A binder for this site on the isopentenyldiphosphate isomerase from Larkinella has to satisfy several kinds of chemistry at once. The site offers a strand edge with backbone groups available for hydrogen bonding, hydrophobic patches on a helix and nearby loops, and charged residues of both signs.

Target sequence: MDLLEIFDAQNQPLGFTKPKIDAHRDGDWHRTSEIVVLNHQNEVLLSLRHPDKRYLPNFWDVCVGGHLDPGETYEQCAIREVEEEIGVRPQSSELQYLGNVDVVAIDESVSLYDREHAAVYLFQTNRTIDGFVMQPDEVAALQFVPLATVLEEFRSGKNSLDYTPPHYSYLKTLEMAAAFLKNNG

Starting binder, a 67-residue minibinder: MRVEVFEEDGKVIIRIKVGPKSFTELRMNKKDVSEELLEYLKEGLIALEDNDDEDLKELMRAMILIR

Backbone model:
């Protein structure tokens, strides 16, 4: 709800900030980080959005993510978002940068123009569920589900859980993680 | 067609139409996209062809607002 740093289409800073709502109305480029959390059994950590959330309550998020605060790097944002959501602060050596993806979502009928330079990370952890601390107003539950199972459900459209929608961005995030695992297996 | 794939300015672009004036795009540097990754993305996104435009548009708006 806070200020966002504004960038051009080539991800170069424009040197000013503006409120998130204004950036989404004006179509300004801004930065986000997305983090896929996997255990060493190639299961993805899913988080259930709290029932009191304004948007998509009781949906399962398949990754951690959010907007950069002013002055943050992508990696600093990734570490902060993971710590805020699941109570764990990854070391830089535990984060694998997977690449950047630009995400655009536009609904002209309501003057909503979202343009994001997203950096995608993989965080691999040895922790079980009891090793995390959920943020109590944001997350209602955590579970590990095989990454291959989630991807198969997305590809078939036959979802066993109410996932946050894959058509926006998260399918590419999970596929990038799967490609990384395949190349390192 | 709801899902379009094309190239623009050295990027591979996957555009998903969710209504007359509504869409999402994934824009990736061509050097970062293998043919295998692109096929997996296209397969998963083609499943959306059968969805109701209004349902997808509502979910797209929600996804923007939760971030």
């Amino acid at each position: 709800m806070d200020l966002l740093e504004i960038f051009d289409a080539q991800n170069q800073p424009l040197g000013f900030t503006k409120p998130k709502i204004d950036a989404h109305r004006d179509g300004d480029w801004h930065r986000t980080s997305e983090i896929v959390v996997l255990n060493h059994q190639n299961e993805v950590l899913l988080s259930l959005r709290h029932p009191d959330k304004r948007y998509l309550p009781n949906f399962w998020d398949v990754c951690v993510g959010g907007h950069l605060d002013p002055g943050e790097t992508y990696e600093q944002c990734a570490i902060r978002e993971v710590e805020e959501e699941i109570g764990v602060r990854p070391q830089s050596s535990e984060l694998q940068y997977l690449g950047n993806v630009d995400v655009v979502a536009i609904d002209e009928s309501v003057s909503l123009y979202d343009r994001e330079h997203a950096a995608v990370y993989l965080f691999q952890t040895n922790r079980t569920i009891d090793g995390f601390v959920m943020q109590p107003d944001e997350v209602a539950a955590l579970q590990f589900v095989p990454l291959a199972t989630v991807l198969e459900e997305f590809r078939s459209g036959k979802n066993s859980l109410d996932y946050t929608p894959p058509h926006y961005s998260y399918l590419k995030t999970l596929e990038m993680a799967a490609a990384f695992l395949k190349n390192n297996g | 067609m709801r899902v379009e794939v094309f190239e623009e300015d050295g990027k591979v672009i996957i555009r998903i139409k969710v209504g007359p004036k509504s869409f999402t795009e994934l824009r990736m540097n061509k050097k970062d996209v293998s043919e295998e990754l692109l096929e997996y993305l296209k397969e998963g996104l083609i499943a959306l062809e059968d969805n109701d435009d209004e349902d997808l548009k509502e979910l797209m708006r929600a996804m923007i607002l939760i971030r």

In the starting design, the binder's third strand pairs with the target's strand from D102 to I106. Its first helix lies against target L171, K172 and E175, and its second runs past target Y55, L56 and P165. Every structure here is predicted, and every effect on binding is judged from a model's scoring of the interface, with nothing measured. Each design is made from the best design so far and compared with it.

## Position 28

The substitution is M to E at position 28, and predicted affinity falls sharply. Binder M28, on the third strand, packs against target V101, while the variant has no reliable bound pose. A carboxylate is costly to shield from water, so it probably suits this hydrophobic spot poorly. The methionine stays.

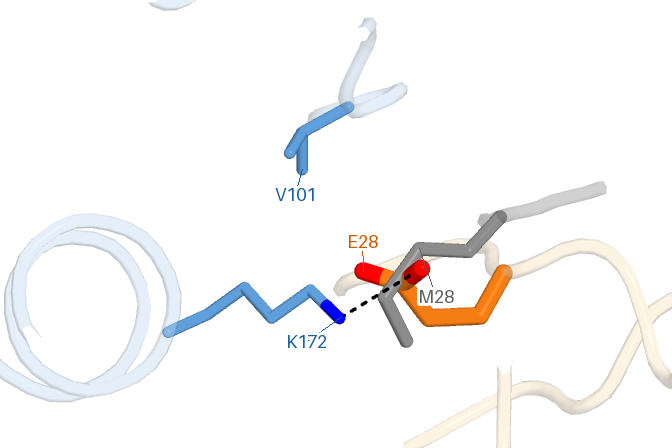
M to E at position 28 beside target V101 and K172, with the old side chain gray, the new one orange and target residues blue. Dashes in these pictures mark polar contacts in a single prediction; the text goes by what most predictions agree on, which may be fewer bonds.

## Position 45

Changing L to I at position 45 gives a design that is inferior by the score. In the first helix, the leucine rests on target L171, but the isoleucine makes no lasting target contact. Neighboring binder L48 also loses target H167. The two side chains are isomers, which suggests that shape and reach matter here. Leucine is retained.

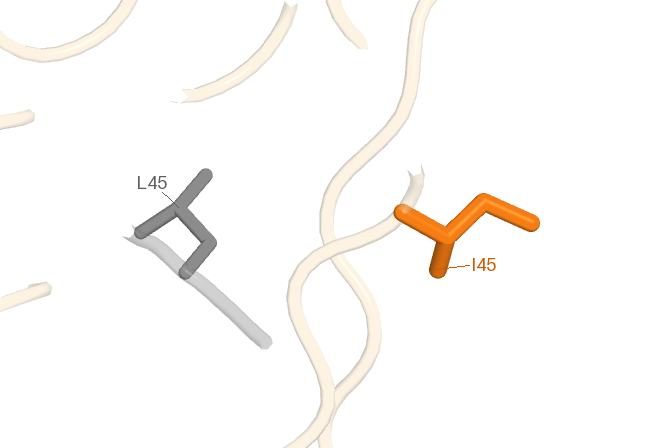
L to I at position 45, with the old binder laid onto the new pose.

## Positions 25, 56 and 64

This design combines E to W at position 25, L to G at 56 and I to K at 64. It is far inferior by the score, with no dependable pose. Originally, binder E25 pairs through its backbone with target V104, binder L56 touches target H167, and binder I64 packs against target H24, A105, L112 and D114. Glycine could loosen the second helix and lysine could bury a charge, but the effects cannot be separated. None is kept.

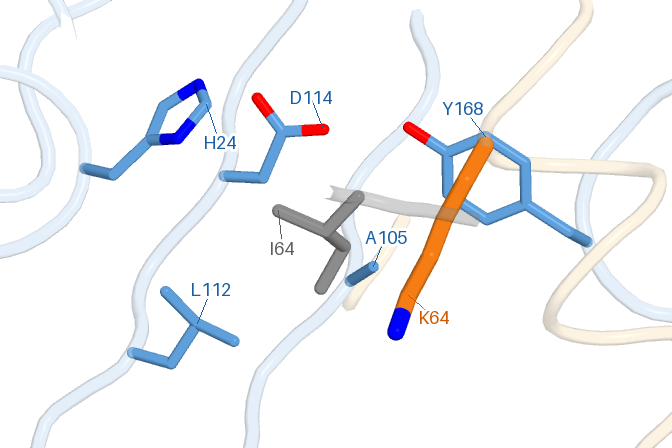
I to K at position 64, laid onto the earlier pose, near target H24, A105, L112 and D114.

## Position 37

With L to I at position 37, predicted affinity falls. Binder L37 packs against target E175 from the first helix, and the isoleucine fails to hold any target contact. Branching closer to the backbone may keep it from reaching across, so the leucine remains.

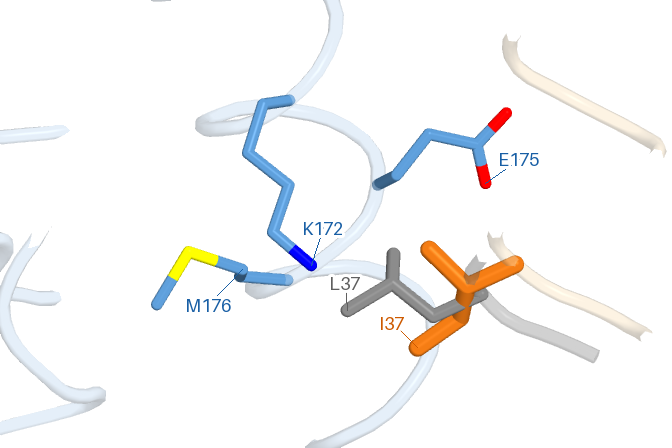
L to I at position 37, with target K172, E175 and M176.

## Positions 16, 25 and 36

Here I to K at position 16 joins E to V at 25 and E to L at 36. Predicted affinity drops steeply, and the binder cannot be placed with confidence. The substitutions put a charge where binder I16 meets target H167, alter a strand-pairing residue, and remove the acid that forms a salt bridge with target K182. Any of these could contribute, and all are discarded.

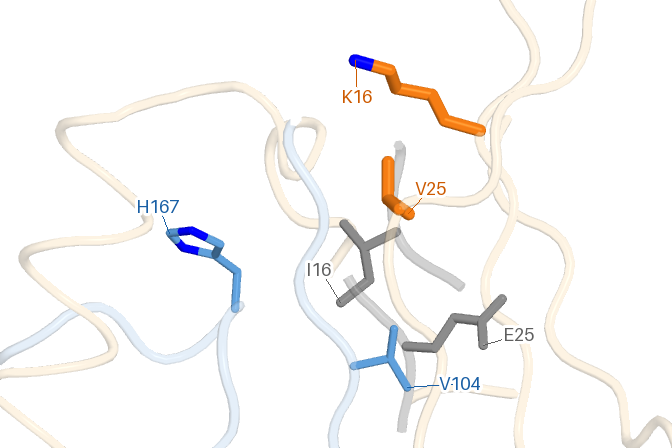
E to V at position 25 and I to K at 16, laid onto the earlier pose, with target V104 and H167.

## Positions 22, 37 and 67

S to V at position 22, L to E at 37 and R to L at 67 together leave predicted affinity about level. Binder V22 still touches target D107 but cannot hydrogen bond to it. Binder L67 keeps a backbone hydrogen bond to target H67 while giving up the arginine's salt bridges to target E34 and E116. Meanwhile, binder E37 gains a salt bridge to target K172. Gains may offset losses, and the starting design stays in place.

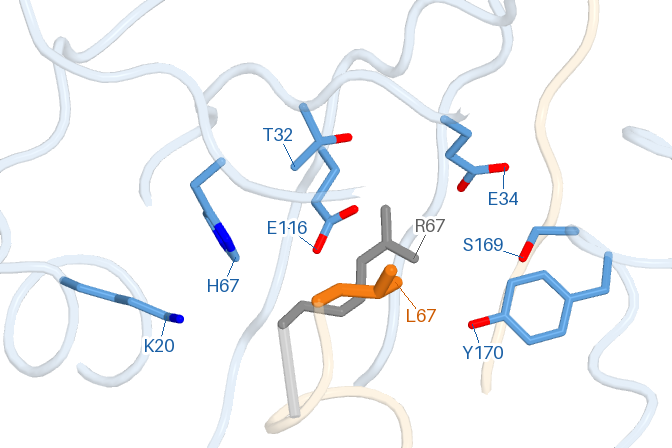
R to L at position 67, with target K20, E34, H67 and E116.

## Position 60

M to L at position 60 makes no real difference by the score. Both side chains reach from the second helix to target A105, and the leucine trades contact with target D107 for target Y168. The spot seems to accept either hydrophobic shape. Methionine is kept.

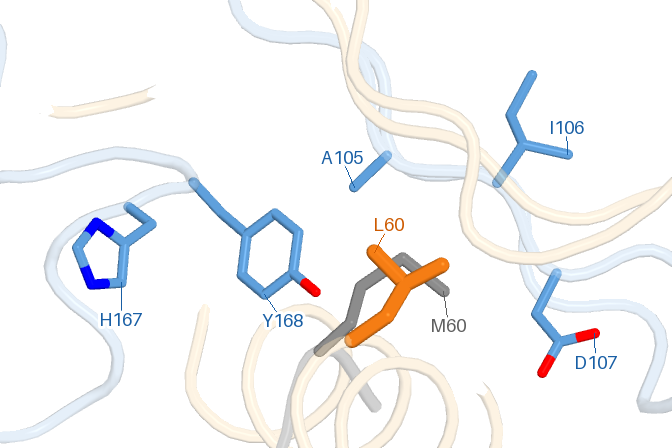
M to L at position 60, near target A105, D107 and Y168.

## Position 64

After I to M at position 64, predicted affinity is essentially unchanged. The methionine keeps the isoleucine's packing on target A105, L112 and D114 but loses target H24. A longer, more flexible side chain apparently adds little, and it is not adopted.

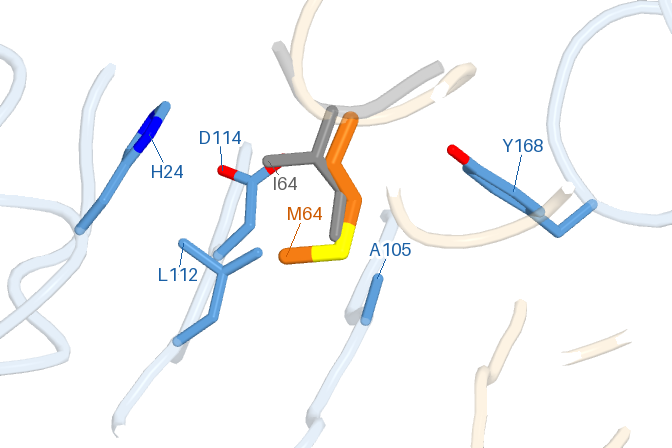
I to M at position 64, among target H24, A105, L112 and D114.

## Position 64 again

The design with I to V at position 64 is superior by the score. Valine holds on to target L112 and D114 while letting go of target H24 and A105, so the contacts do not explain the gain. Perhaps a smaller side chain lets the helix settle more comfortably. This becomes the best design so far.

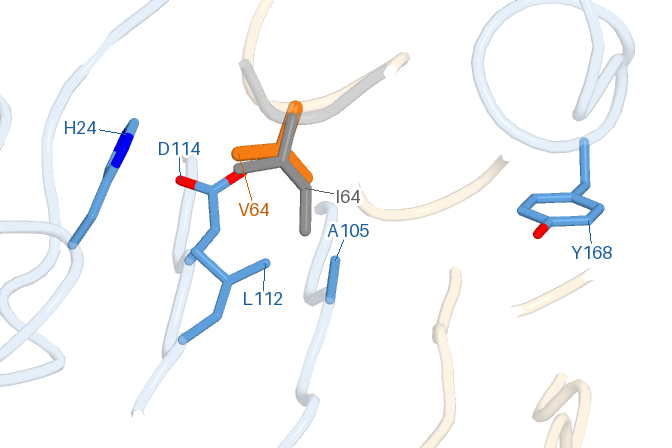
I to V at position 64, among target H24, A105, L112 and D114.

## Positions 59, 60 and 67

L to I at position 59, M to N at 60 and R to Y at 67 bring a large fall in predicted affinity. Binder I59 still meets target P165. Binder N60 replaces packing on target A105, I106 and D107 with a hydrogen bond to the I106 backbone. Binder Y67 loses the salt bridge to target E116 and a hydrogen bond to target S169. Lost hydrophobic packing at 60 is a plausible cause, though it is not isolated. The set is dropped.

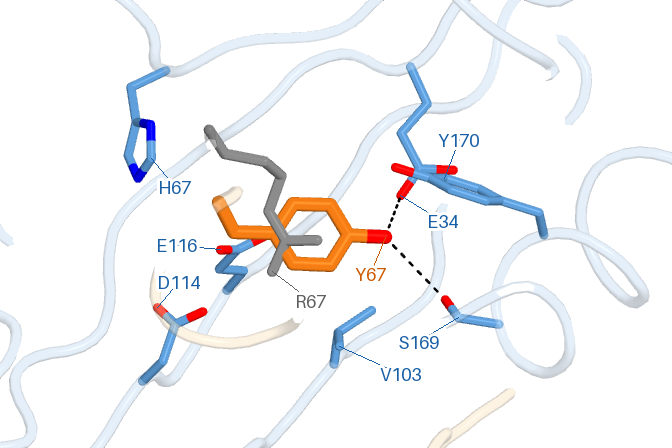
R to Y at position 67, with target E34, H67, E116 and S169.

## Position 45 again

L to A at position 45 is far inferior by the score. In the best design so far, this leucine packs against target Y168 and L171. Alanine makes no persistent contact, and the binder adopts a different pose. The leucine, which stays, probably helps anchor the first helix.

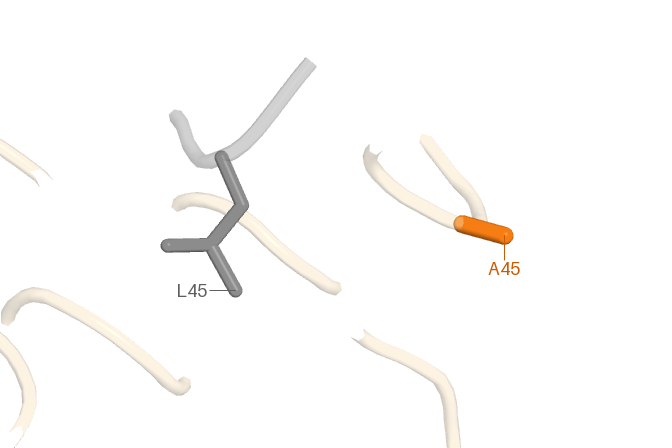
L to A at position 45, with the old binder laid onto the new pose.

## Positions 21, 59 and 66

The substitutions are K to G at position 21, L to F at 59 and I to M at 66, and predicted affinity rises sharply. Binder G21, in a loop, loses the lysine's packing on target E108 but keeps the backbone hydrogen bond. At binder position 59, leucine reaches only target P165, whereas phenylalanine also meets target L56, F59 and H167. Binder M66 retains target R49 and Y55 and exchanges target L56 for Y170.

A broad aromatic ring plausibly fills this largely hydrophobic patch better, although no one substitution can take the credit. All three are carried forward in the new best design so far.

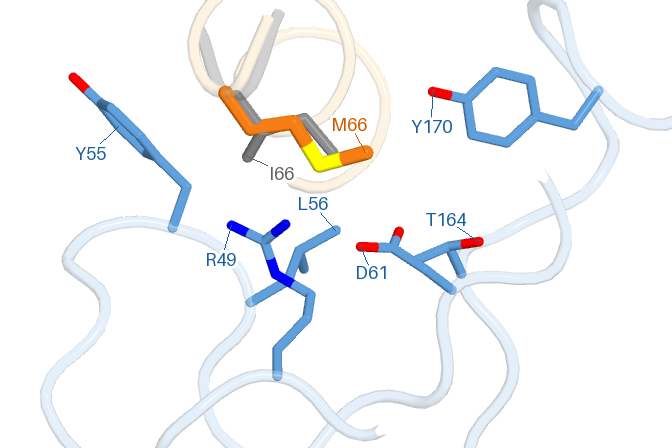
I to M at position 66, near target R49, Y55, L56 and Y170.

## Positions 23, 24 and 60

Combining F to Y at position 23, T to S at 24 and M to K at 60 lowers predicted affinity greatly. Binder Y23 preserves the backbone pairing and packing with target I106, and binder S24 keeps target Y168 while adding A105. Binder K60, however, loses the methionine's hold on target A105 and D107. A charge may be unwelcome there, even beside an aspartate, but the blame could be shared. None is retained.

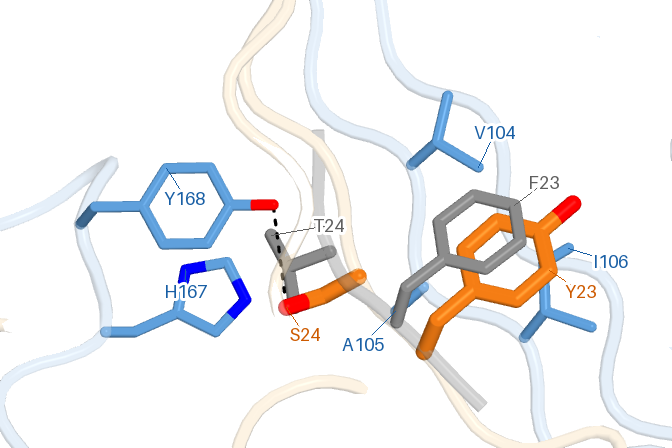
T to S at position 24 and F to Y at 23, with target A105, I106 and Y168.

## Positions 22, 40 and 63

A design with S to T at position 22, Y to I at 40 and M to S at 63 is much inferior by the score. Binder T22 keeps the hydrogen bond to target D107, and binder I40 packs on target E175, which the tyrosine only grazes. Binder M63 nestles among target L56, T164, P165, Y168 and Y170, of which serine reaches only P165. Emptying that pocket is the likeliest cost, though it is not tested alone. The set is discarded.

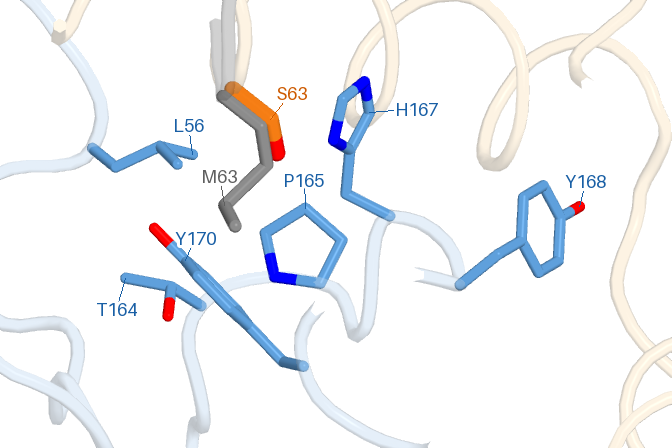
M to S at position 63, among target L56, T164, P165, Y168 and Y170.

## Position 56

Predicted affinity falls with L to I at position 56. The binder's leucine packs against target H167 and hydrogen bonds to it through its own backbone, and the isoleucine sustains neither interaction. Its branching may fit this part of the second helix less well. Leucine stays.

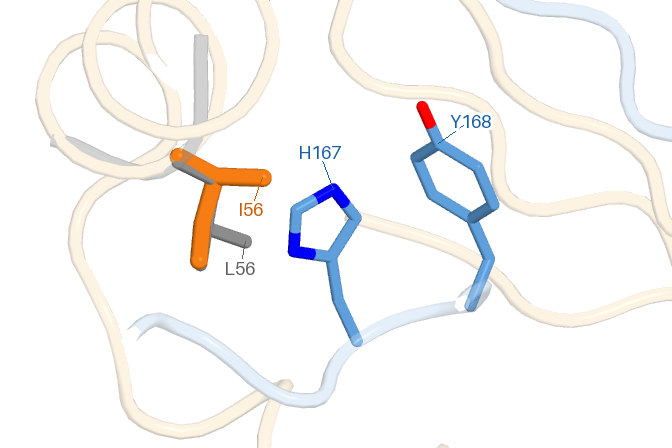
L to I at position 56, beside target H167 and Y168.

## Position 45 in the updated binder

L to A at position 45, now in the binder carrying G21, F59 and M66, is inferior by the score. Leucine packs on target H167 and L171, while alanine merely brushes H167. Binder L56 loses its grip on target H167 too. The drop is smaller than before, but the leucine's reach again seems to matter, and it is kept.

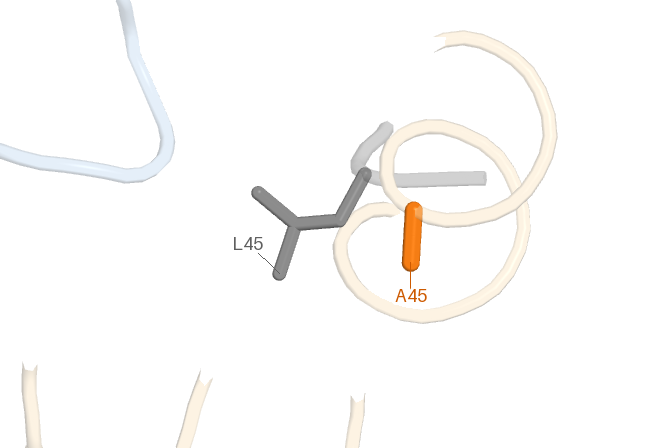
L to A at position 45, with the old binder laid onto the new pose.

## Positions 14, 23 and 24

With I to V at position 14, F to Y at 23 and T to S at 24, predicted affinity falls. Neither side chain at binder position 14 has a lasting target contact, and binder Y23 still engages target I106. Binder S24 only skims target Y168, where threonine packs. The missing methyl group may matter, as may changes within the binder's own fold. None is adopted.

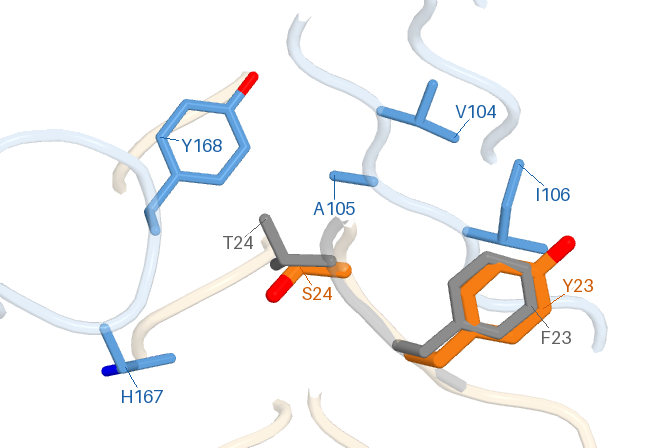
T to S at position 24 and F to Y at 23, with target V104, I106, H167 and Y168.

## Positions 2, 14 and 23

R to T at position 2, I to V at 14 and F to Y at 23 yield a design inferior by the score. Binder positions 2 and 14 make no sustained target contact before or after, and binder Y23 keeps target I106, so these contacts leave the result unexplained. Elsewhere, binder M28 loses target V101 and binder E36 comes near the like-charged target E175, hinting at an indirect shift. The substitutions are not kept.

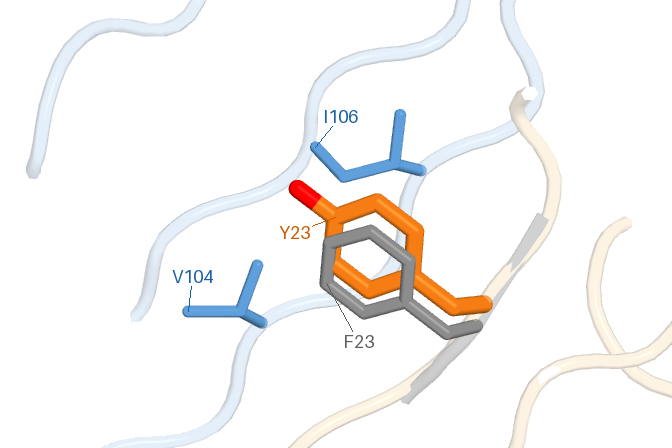
F to Y at position 23, beside target V104 and I106.

## What the predictions favor

The best design overall carries K to G at position 21, L to F at 59, I to V at 64 and I to M at 66. It is far superior to the start by the score, and its interface is predicted with confidence.

Final sequence: MRVEVFEEDGKVIIRIKVGPGSFTELRMNKKDVSEELLEYLKEGLIALEDNDDEDLKEFMRAMVLMR

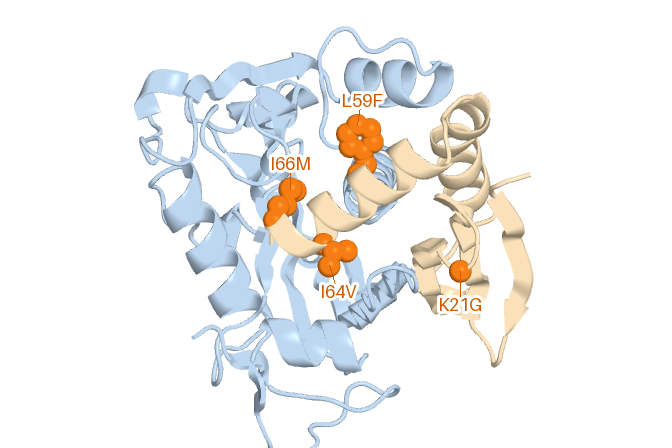
The final complex, with the target pale blue, the binder pale orange and side chains that differ from the start as orange spheres.

The modelled interface rests on backbone pairing of binder residues 21, 23, 25 and 27 with target E108, I106, V104 and D102, with methionine at binder position 28 covering target V101. Around target H167 and L171, the predictions favor leucine at binder positions 45 and 56, and they prefer it to isoleucine at 37 as well.

Along the second helix, they favor hydrophobic side chains of the right size: methionine or leucine at 60, and compact valine at 64. Phenylalanine at 59 and methionine at 63 and 66 fill the surface around target Y55, L56, P165 and Y170, though the evidence for them comes from combined substitutions. Salt bridges link binder K11, E36, E43 and R61 to target D102, K182, R155 and D107 respectively, and binder R67 to target E34 and E116, but none is shown to be essential.

The predictions argue against an acid at binder position 28, isoleucine at 37, 45 or 56, and alanine at 45. With less certainty, they also disfavor polar or charged side chains at 60, 63 and 64, where the binder packs closely against the target.